This is a nanobody, a single-domain antibody, modelled against a Ref family protein from the bacterium Endozoicomonas; the target chain used here may be just one domain of that protein. Everything below, the structures as well as the verdicts on binding, comes from computation, and no experiment has checked it.

Target sequence: MKRQQYKNLAASIGCLACEKMNMPGTPAQLHHPRAGQGMAQRASDYDVIPLCREHHQGSVLSVHMTPVEFKFLFGTEQQLSDETRQRVADLKQQSIGGSYD

Starting nanobody sequence: EVQLVESGGGLVQPGGSLRLSCAASGRIESAPIVGWYRQAPGKGRELVAGITIAINNAGYADSVKGRFTISRDNAKNTLYLQMNSLRPEDTAVYYCAFLVYRRVGGIVEGTDYWGQGTLVTVSS

The two are predicted to dock like this:
């Protein structure tokens, strides 16, 4: 899967934190855990986590402003990145149309 | 307005137990995140235990795992913290918090509500 296609599918999931609070469908930004530069930055595009502005950068509870609380309540960045990859894989399987049941 | 009232703090010997309660009064919308924080003298406030509505598991700070248990009685709109095997370093003012989120036009905004705190002192 190409990097831009992956990012588009990841964003389409919506905010994972909102989903875990039973508020699915919140428009998401893409958070890069420990983003690098150049070649490392390309690899990190497959690690992105879709989060709304509030849970990405907000002051109450976000991965940037309150990272200890965020990890505590929603999981580690590794866990959320793994969930995102699984969700993208599921979305690609559906877009192939193999389930026109 | 939401008001939170903590109770159950007090003086206890090391190894003892206390149960903290946090009763909400006034109107609470949905409270998808509830938790207990503590602040020891001269230190910052830290999250001790929390529950999210979508996760059936509670989360705990490493320093209290296996000793503290958070629970919520939704019918009574009350949050609890059972504290066992208390240590002097658990001495702090304990606060409950309800984090409420609303989505308007695709934008999610958070609001936190805090109680006044209840003092727990663990000393011989």

Residues are numbered straight along each chain, not by an antibody scheme. The starting design sits on a patch of helices and loops, and all three of its binding loops (CDRs) take part. In CDR1, the binder's Pro32 and Ile33 lie against the target's Met21, with Ile33 also reaching Leu73 and Phe74. In CDR2, Thr52 meets target Leu73, while Ile53 and Ala54 cover Met21. CDR3 does much of the rest: Leu99 rests on target Val60 and Leu61, Tyr101 spans Met21, Met23, Glu54 and His55, Arg103 hydrogen-bonds around Met23, Pro24 and Thr26, and Val108 fits against Cys18 and Thr26. From the framework, Leu47 touches Glu69 and Phe72.

Each candidate below alters the running best. If predicted binding improves, the candidate becomes the new running best; if not, its changes are dropped.

The first candidate is Gly110→Glu, in CDR3. It yields a binder that, compared to the running best, is predicted to grip the target less firmly. Gly110 only grazes target Glu54 and Val60, and the model can't place the glutamate reliably. A likely reason is bulk: glycine has no side chain, and glutamate needs room at a close approach.

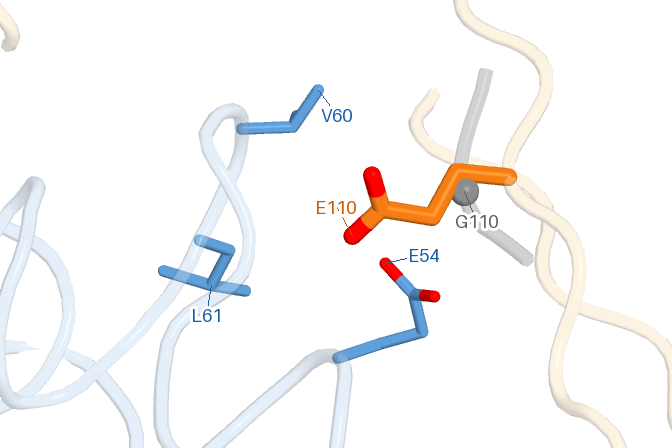
Gly110→Glu near target Glu54, Val60 and Leu61, with the old side chain in gray, the new one in orange and the target's residues in blue. Only one of the repeated predictions is pictured each time, with dashes for its possible hydrogen bonds; the text counts only contacts that most of the models share.

Next comes Ile53→His + Leu99→Pro + Tyr101→Asp. Relative to the running best, this trio seems to strongly disfavor predicted complex formation with the target. Ile53 covers target Met21, Leu99 covers Val60 and Leu61, and Tyr101 spans Met21, Met23, Glu54 and His55; none of the replacements gets a dependable position. Together the changes remove a good deal of greasy and aromatic surface, which probably hurts, but the trio can't say which loss matters most.

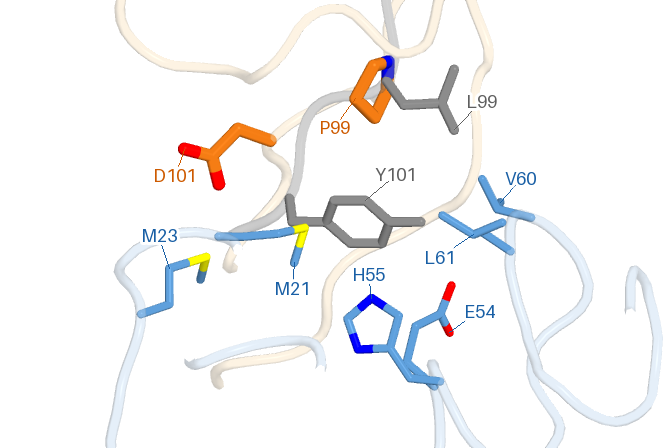
Leu99→Pro and Tyr101→Asp, laid onto the earlier design's pose, near target Met21, Met23, Glu54, His55, Val60 and Leu61.

The third candidate is Gly50→Lys, at the start of CDR2. If this change were made, binding of this binder to the target would probably be compromised. Gly50 lies close to target Phe72 and Leu73 with only light contact, and the lysine's placement is uncertain. Its long, charged chain is probably a poor fit beside two hydrophobic residues.

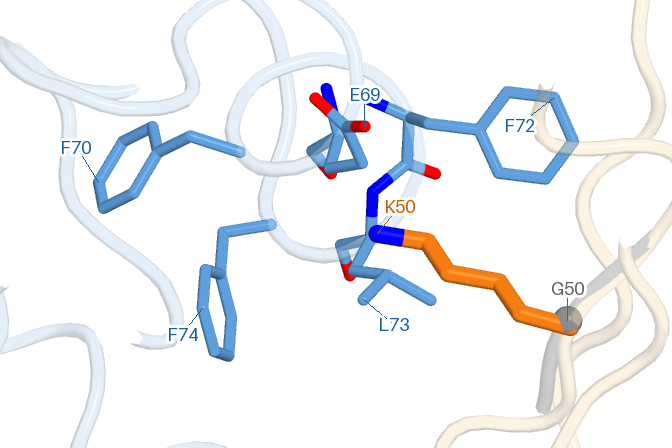
Gly50→Lys, laid onto the earlier design's pose, near target Glu69, Phe70, Phe72, Leu73 and Phe74.

Now Ala58→Lys, at the far end of CDR2. Relative to the running best, predicted binding improves, and the change is carried forward. Neither the alanine nor the lysine holds a steady contact with the target, so the contacts offer no direct explanation. What differs is nearby: the side chain of Thr52 now hydrogen-bonds to the backbone of target Leu73 instead of resting on it, and Ile55 settles on target Lys20.

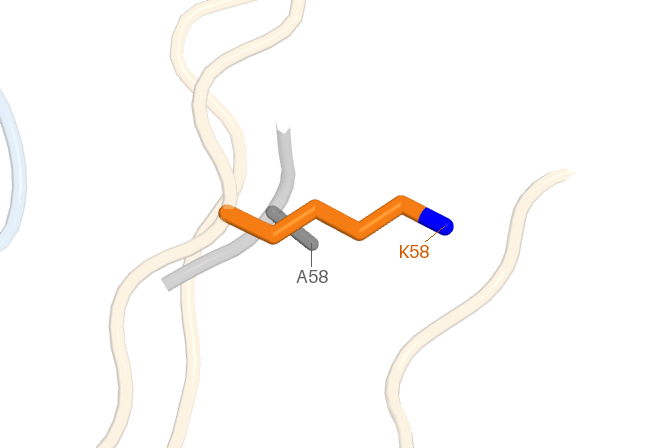
Ala58→Lys in CDR2, where no target residue is close enough to be drawn.

Ile55→Thr tests that last contact. It yields a binder that, compared to the running best, is predicted to grip the target less firmly. Ile55 rests on target Lys20, whereas threonine only brushes it, and Thr52 loses its hydrogen bond to Leu73. Threonine is smaller and more polar than isoleucine, so it probably covers less of the lysine's chain.

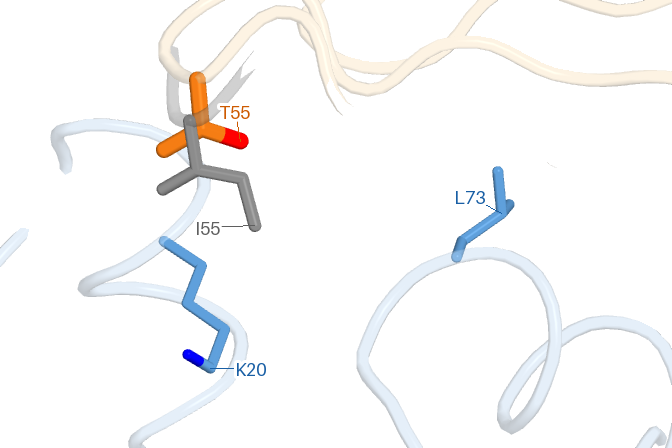
Ile55→Thr near target Lys20 and Leu73.

The same position then takes Ile55→Val. Relative to the running best, this change seems to disfavor predicted complex formation with the target. Valine stays hydrophobic but has no steady contact with target Lys20, and the Thr52 hydrogen bond disappears again. Since valine and threonine are both smaller than isoleucine, size looks like the shared problem.

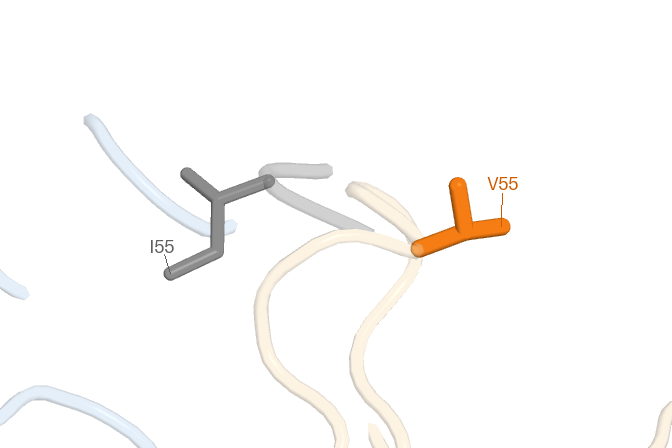
Ile55→Val, with the old binder laid onto the new pose and no target residue close enough to be drawn.

Three changes arrive together in Gly59→Phe + Arg102→Trp + Gly106→Tyr. If they were made, binding of this binder to the target would probably be badly compromised. The original residues touch the target only lightly: Gly59 at Phe72, Arg102 at Met23, Gly106 at Thr26 and Pro27. None of the three aromatic rings can be positioned with confidence. Crowding is a fair guess, particularly where glycine gives way to a large ring, but the blame can't be divided.

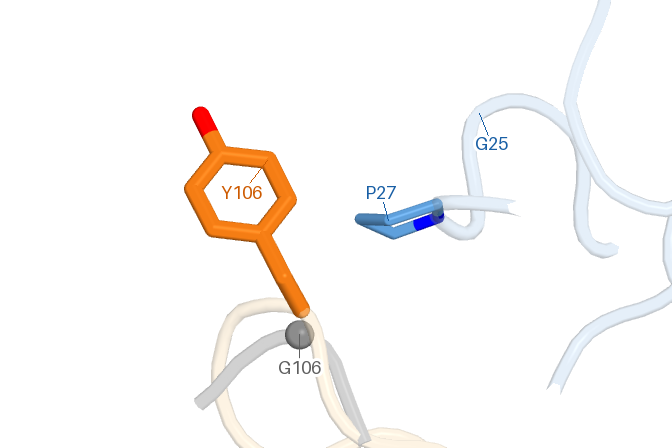
Gly106→Tyr near target Gly25 and Pro27.

The next candidate is a single trim in CDR1, Ile33→Ala. Relative to the running best, predicted binding deteriorates sharply. Ile33 fills the space against target Met21, Leu73 and Phe74, and the model has no trustworthy placement for the alanine. Alanine is hydrophobic too, but much smaller, so it probably leaves those three residues poorly covered.

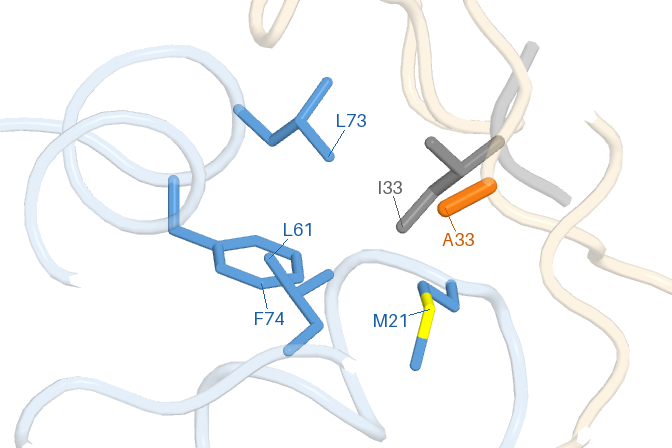
Ile33→Ala near target Met21, Leu61, Leu73 and Phe74.

Ile55→Asp + Arg102→Ile + Arg103→Ile follows. It yields a binder that, compared to the running best, is predicted to grip the target far less firmly. Ile55 rests on target Lys20 and Arg102 skims Met23. Arg103 does more, its side chain hydrogen-bonding to the backbone of Met23 and Pro24 and also to Thr26. The new side chains have no reliable positions, but isoleucine's can't form hydrogen bonds, so losing Arg103 is a plausible part of the cost.

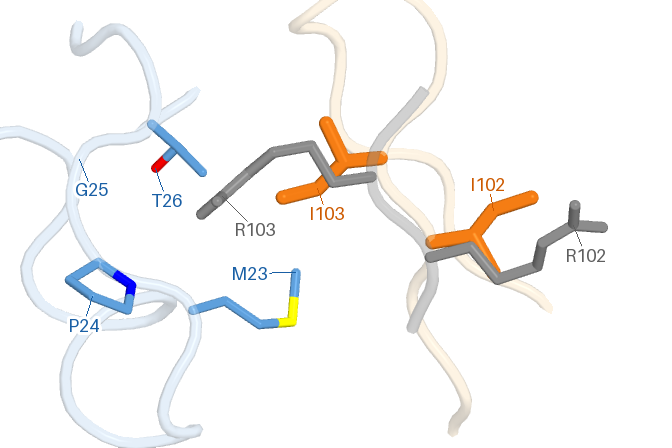
Arg102→Ile and Arg103→Ile near target Met23, Pro24, Gly25 and Thr26.

Gly110→Ser returns to an earlier position with a much smaller side chain. Relative to the running best, it seems to strongly disfavor predicted complex formation with the target. In the running best, Gly110 makes a hydrogen bond to target Glu54 through its own backbone. With serine that bond is gone, leaving a faint touch on Val60. As with glutamate, the likely trouble is having any side chain here at all.

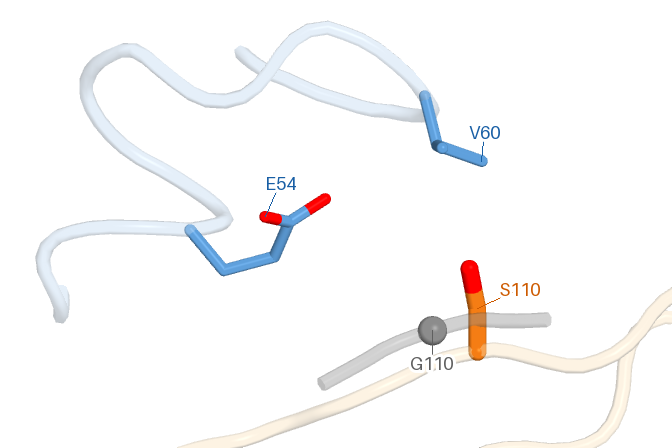
Gly110→Ser near target Glu54 and Val60.

Pro32→Trp + Arg103→Thr + Gly106→Val spreads its changes over CDR1 and CDR3. If they were made, binding of this binder to the target would probably be badly compromised. Trp32 loses proline's steady contact with target Met21, and Thr103 merely brushes Met23 and Thr26 where arginine hydrogen-bonds. Val106 does gain a contact with Pro27. Threonine is probably too short to replace arginine, though the other two changes may contribute.

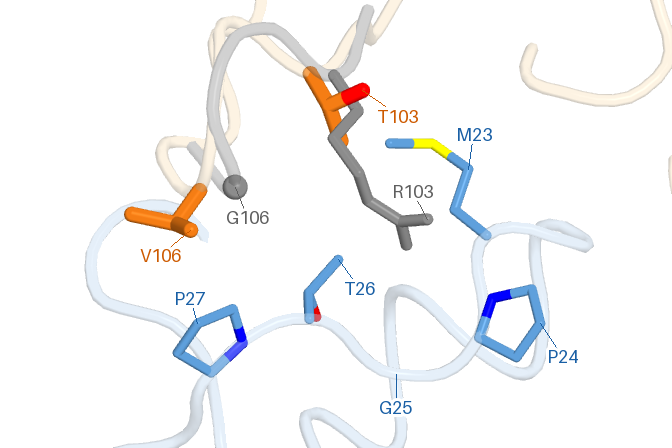
Arg103→Thr and Gly106→Val near target Met23, Pro24, Gly25, Thr26 and Pro27.

The next entry is Pro32→Tyr + Thr52→Arg + Ala54→Leu. Relative to the running best, predicted binding deteriorates sharply. Yet many contacts survive: Tyr32 covers target Met21 and Met23, and Arg52 still hydrogen-bonds to the backbone of Leu73. Leu54 keeps Asn22 but gives up Met21, and Ile55 comes away from Lys20. All three new side chains are larger, so crowding may be involved, but the contacts explain the size of the drop only in part.

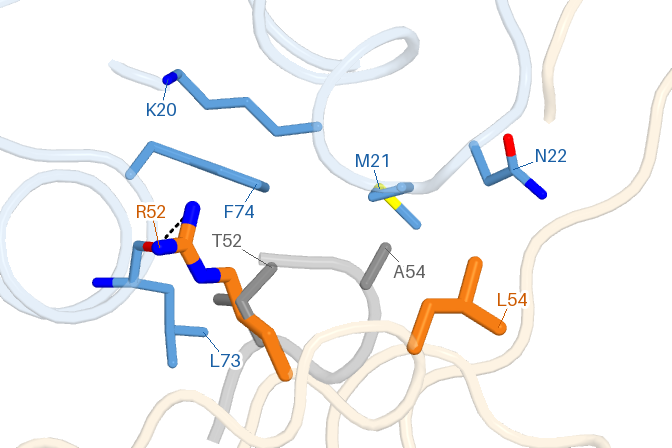
Thr52→Arg and Ala54→Leu near target Lys20, Met21, Asn22, Leu73 and Phe74.

Val108→Arg is a single change in CDR3. It yields a binder that, compared to the running best, is predicted to grip the target far less firmly. Val108 nestles against target Cys18 and Thr26, and the arginine can't be placed with confidence. A long, charged side chain is probably a bad match for a spot filled by a compact, hydrophobic one.

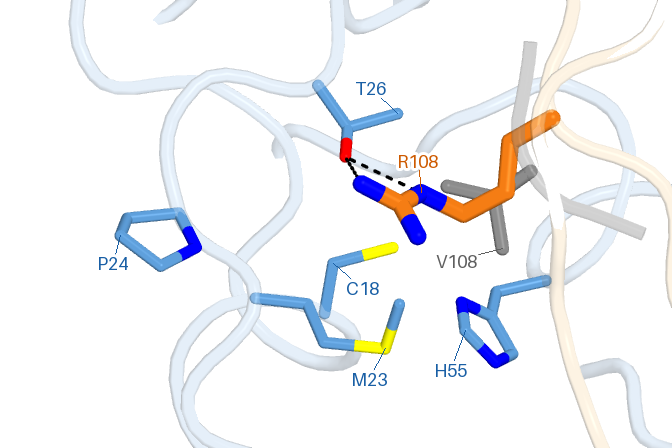
Val108→Arg near target Cys18, Met23, Pro24, Thr26 and His55.

Back in CDR2 comes Asn57→His. Relative to the running best, it seems to favor predicted complex formation with the target, so it is kept. The asparagine side chain hydrogen-bonds to the backbone of target Phe72 and Leu73. Histidine keeps the bond to Phe72 and rests against Leu73 instead. Its ring is larger than asparagine's side chain and can still hydrogen-bond, which probably suits a spot offering both backbone and hydrophobic surface.

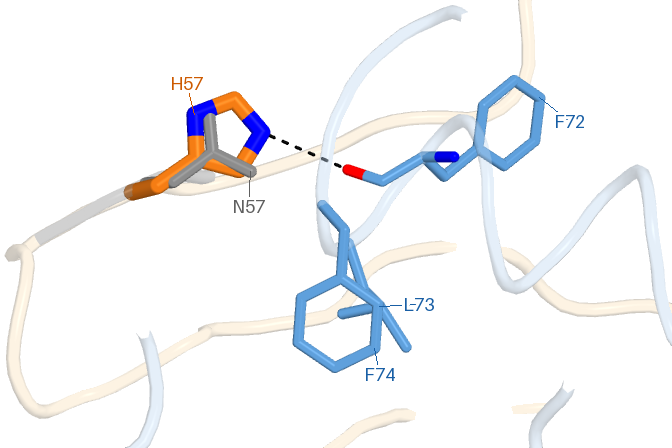
Asn57→His near target Phe72, Leu73 and Phe74.

Pro32→Asn + Tyr101→Phe + Asp112→Ala is another trio. If these changes were made, binding of this binder to the target would probably be improved, and all three are carried forward. Asn32 keeps proline's contact with target Met21. Phe101 holds Met21 and His55, lets go of Met23, and gains Glu54, Val60 and Leu61; Ile33 also reaches Leu61. Ala112 gives up only a slight touch on Val60. Phenylalanine lacks tyrosine's hydroxyl, which may suit the hydrophobic Val60 and Leu61, but no candidate separates the three effects.

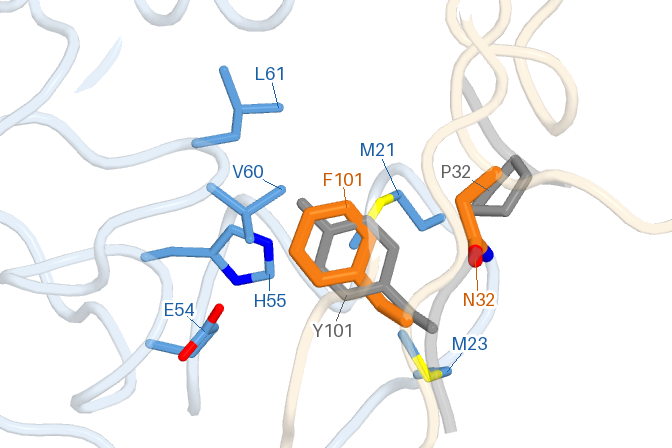
Pro32→Asn and Tyr101→Phe near target Met21, Met23, Glu54, His55, Val60 and Leu61.

The last candidate is Asn32→Phe + Ile55→Glu + Gly59→Val. Relative to the running best, predicted binding deteriorates sharply. Phe32 has no steady contact with the target, and Glu55 only brushes Lys20 despite its opposite charge. Val59 gains Phe72, but Thr52 and His57 lose their hydrogen bonds and Ile33 loses Leu61. The new contacts evidently don't make up for the old ones, though which change does the harm is unclear.

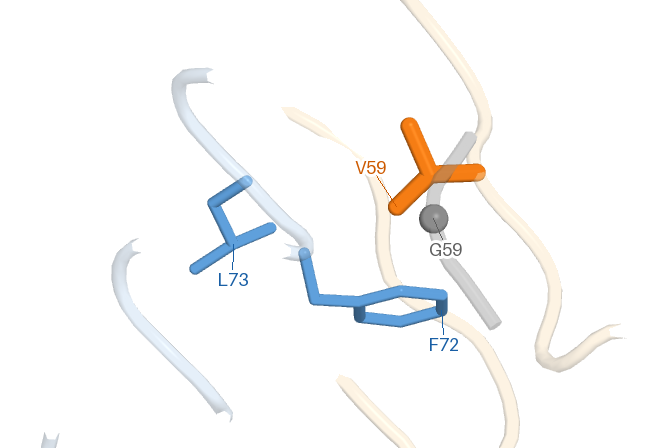
Gly59→Val near target Phe72 and Leu73.

The overall best is therefore the starting design plus Pro32→Asn, Asn57→His, Ala58→Lys, Tyr101→Phe and Asp112→Ala. It is predicted to bind far better than the start, with a confidently modelled interface.

Final nanobody sequence: EVQLVESGGGLVQPGGSLRLSCAASGRIESANIVGWYRQAPGKGRELVAGITIAINHKGYADSVKGRFTISRDNAKNTLYLQMNSLRPEDTAVYYCAFLVFRRVGGIVEGTAYWGQGTLVTVSS

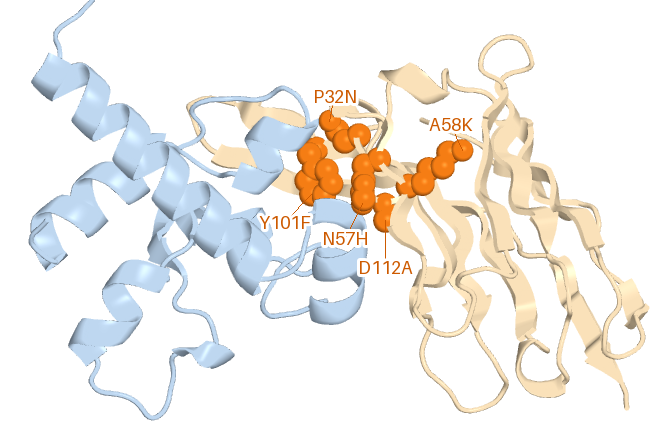
The whole final complex, with the target in pale blue, the binder in pale orange and the side chains that differ from the start as orange spheres.

What does this target want from a binder? The predictions favor hydrophobic side chains that fill their space: isoleucine at 33, against target Met21, Leu61, Leu73 and Phe74, and isoleucine at 55, over Lys20, where even valine falls short. Position 108 favors compact valine over arginine. Leucine at 99 and an aromatic residue at 101 cover the Val60 and Leu61 side, though their replacements were tried only in groups.

Hydrogen bonds to the target's backbone matter too. Histidine at 57 serves Phe72, threonine at 52 serves Leu73, and arginine at 103 serves Met23 and Pro24. Both replacements of Arg103 came in combinations that fared far worse, so keeping it is sensible rather than proven.

Finally, some places favor very little side chain. Gly110 tolerates neither glutamate nor serine in the predictions, and lysine at 50 is unfavorable. Bulk at 32, 54, 59 and 106 appears only in losing combinations, so caution there is reasonable but less certain. Lysine at 58 helps without touching the target, a reminder that contacts don't explain every gain.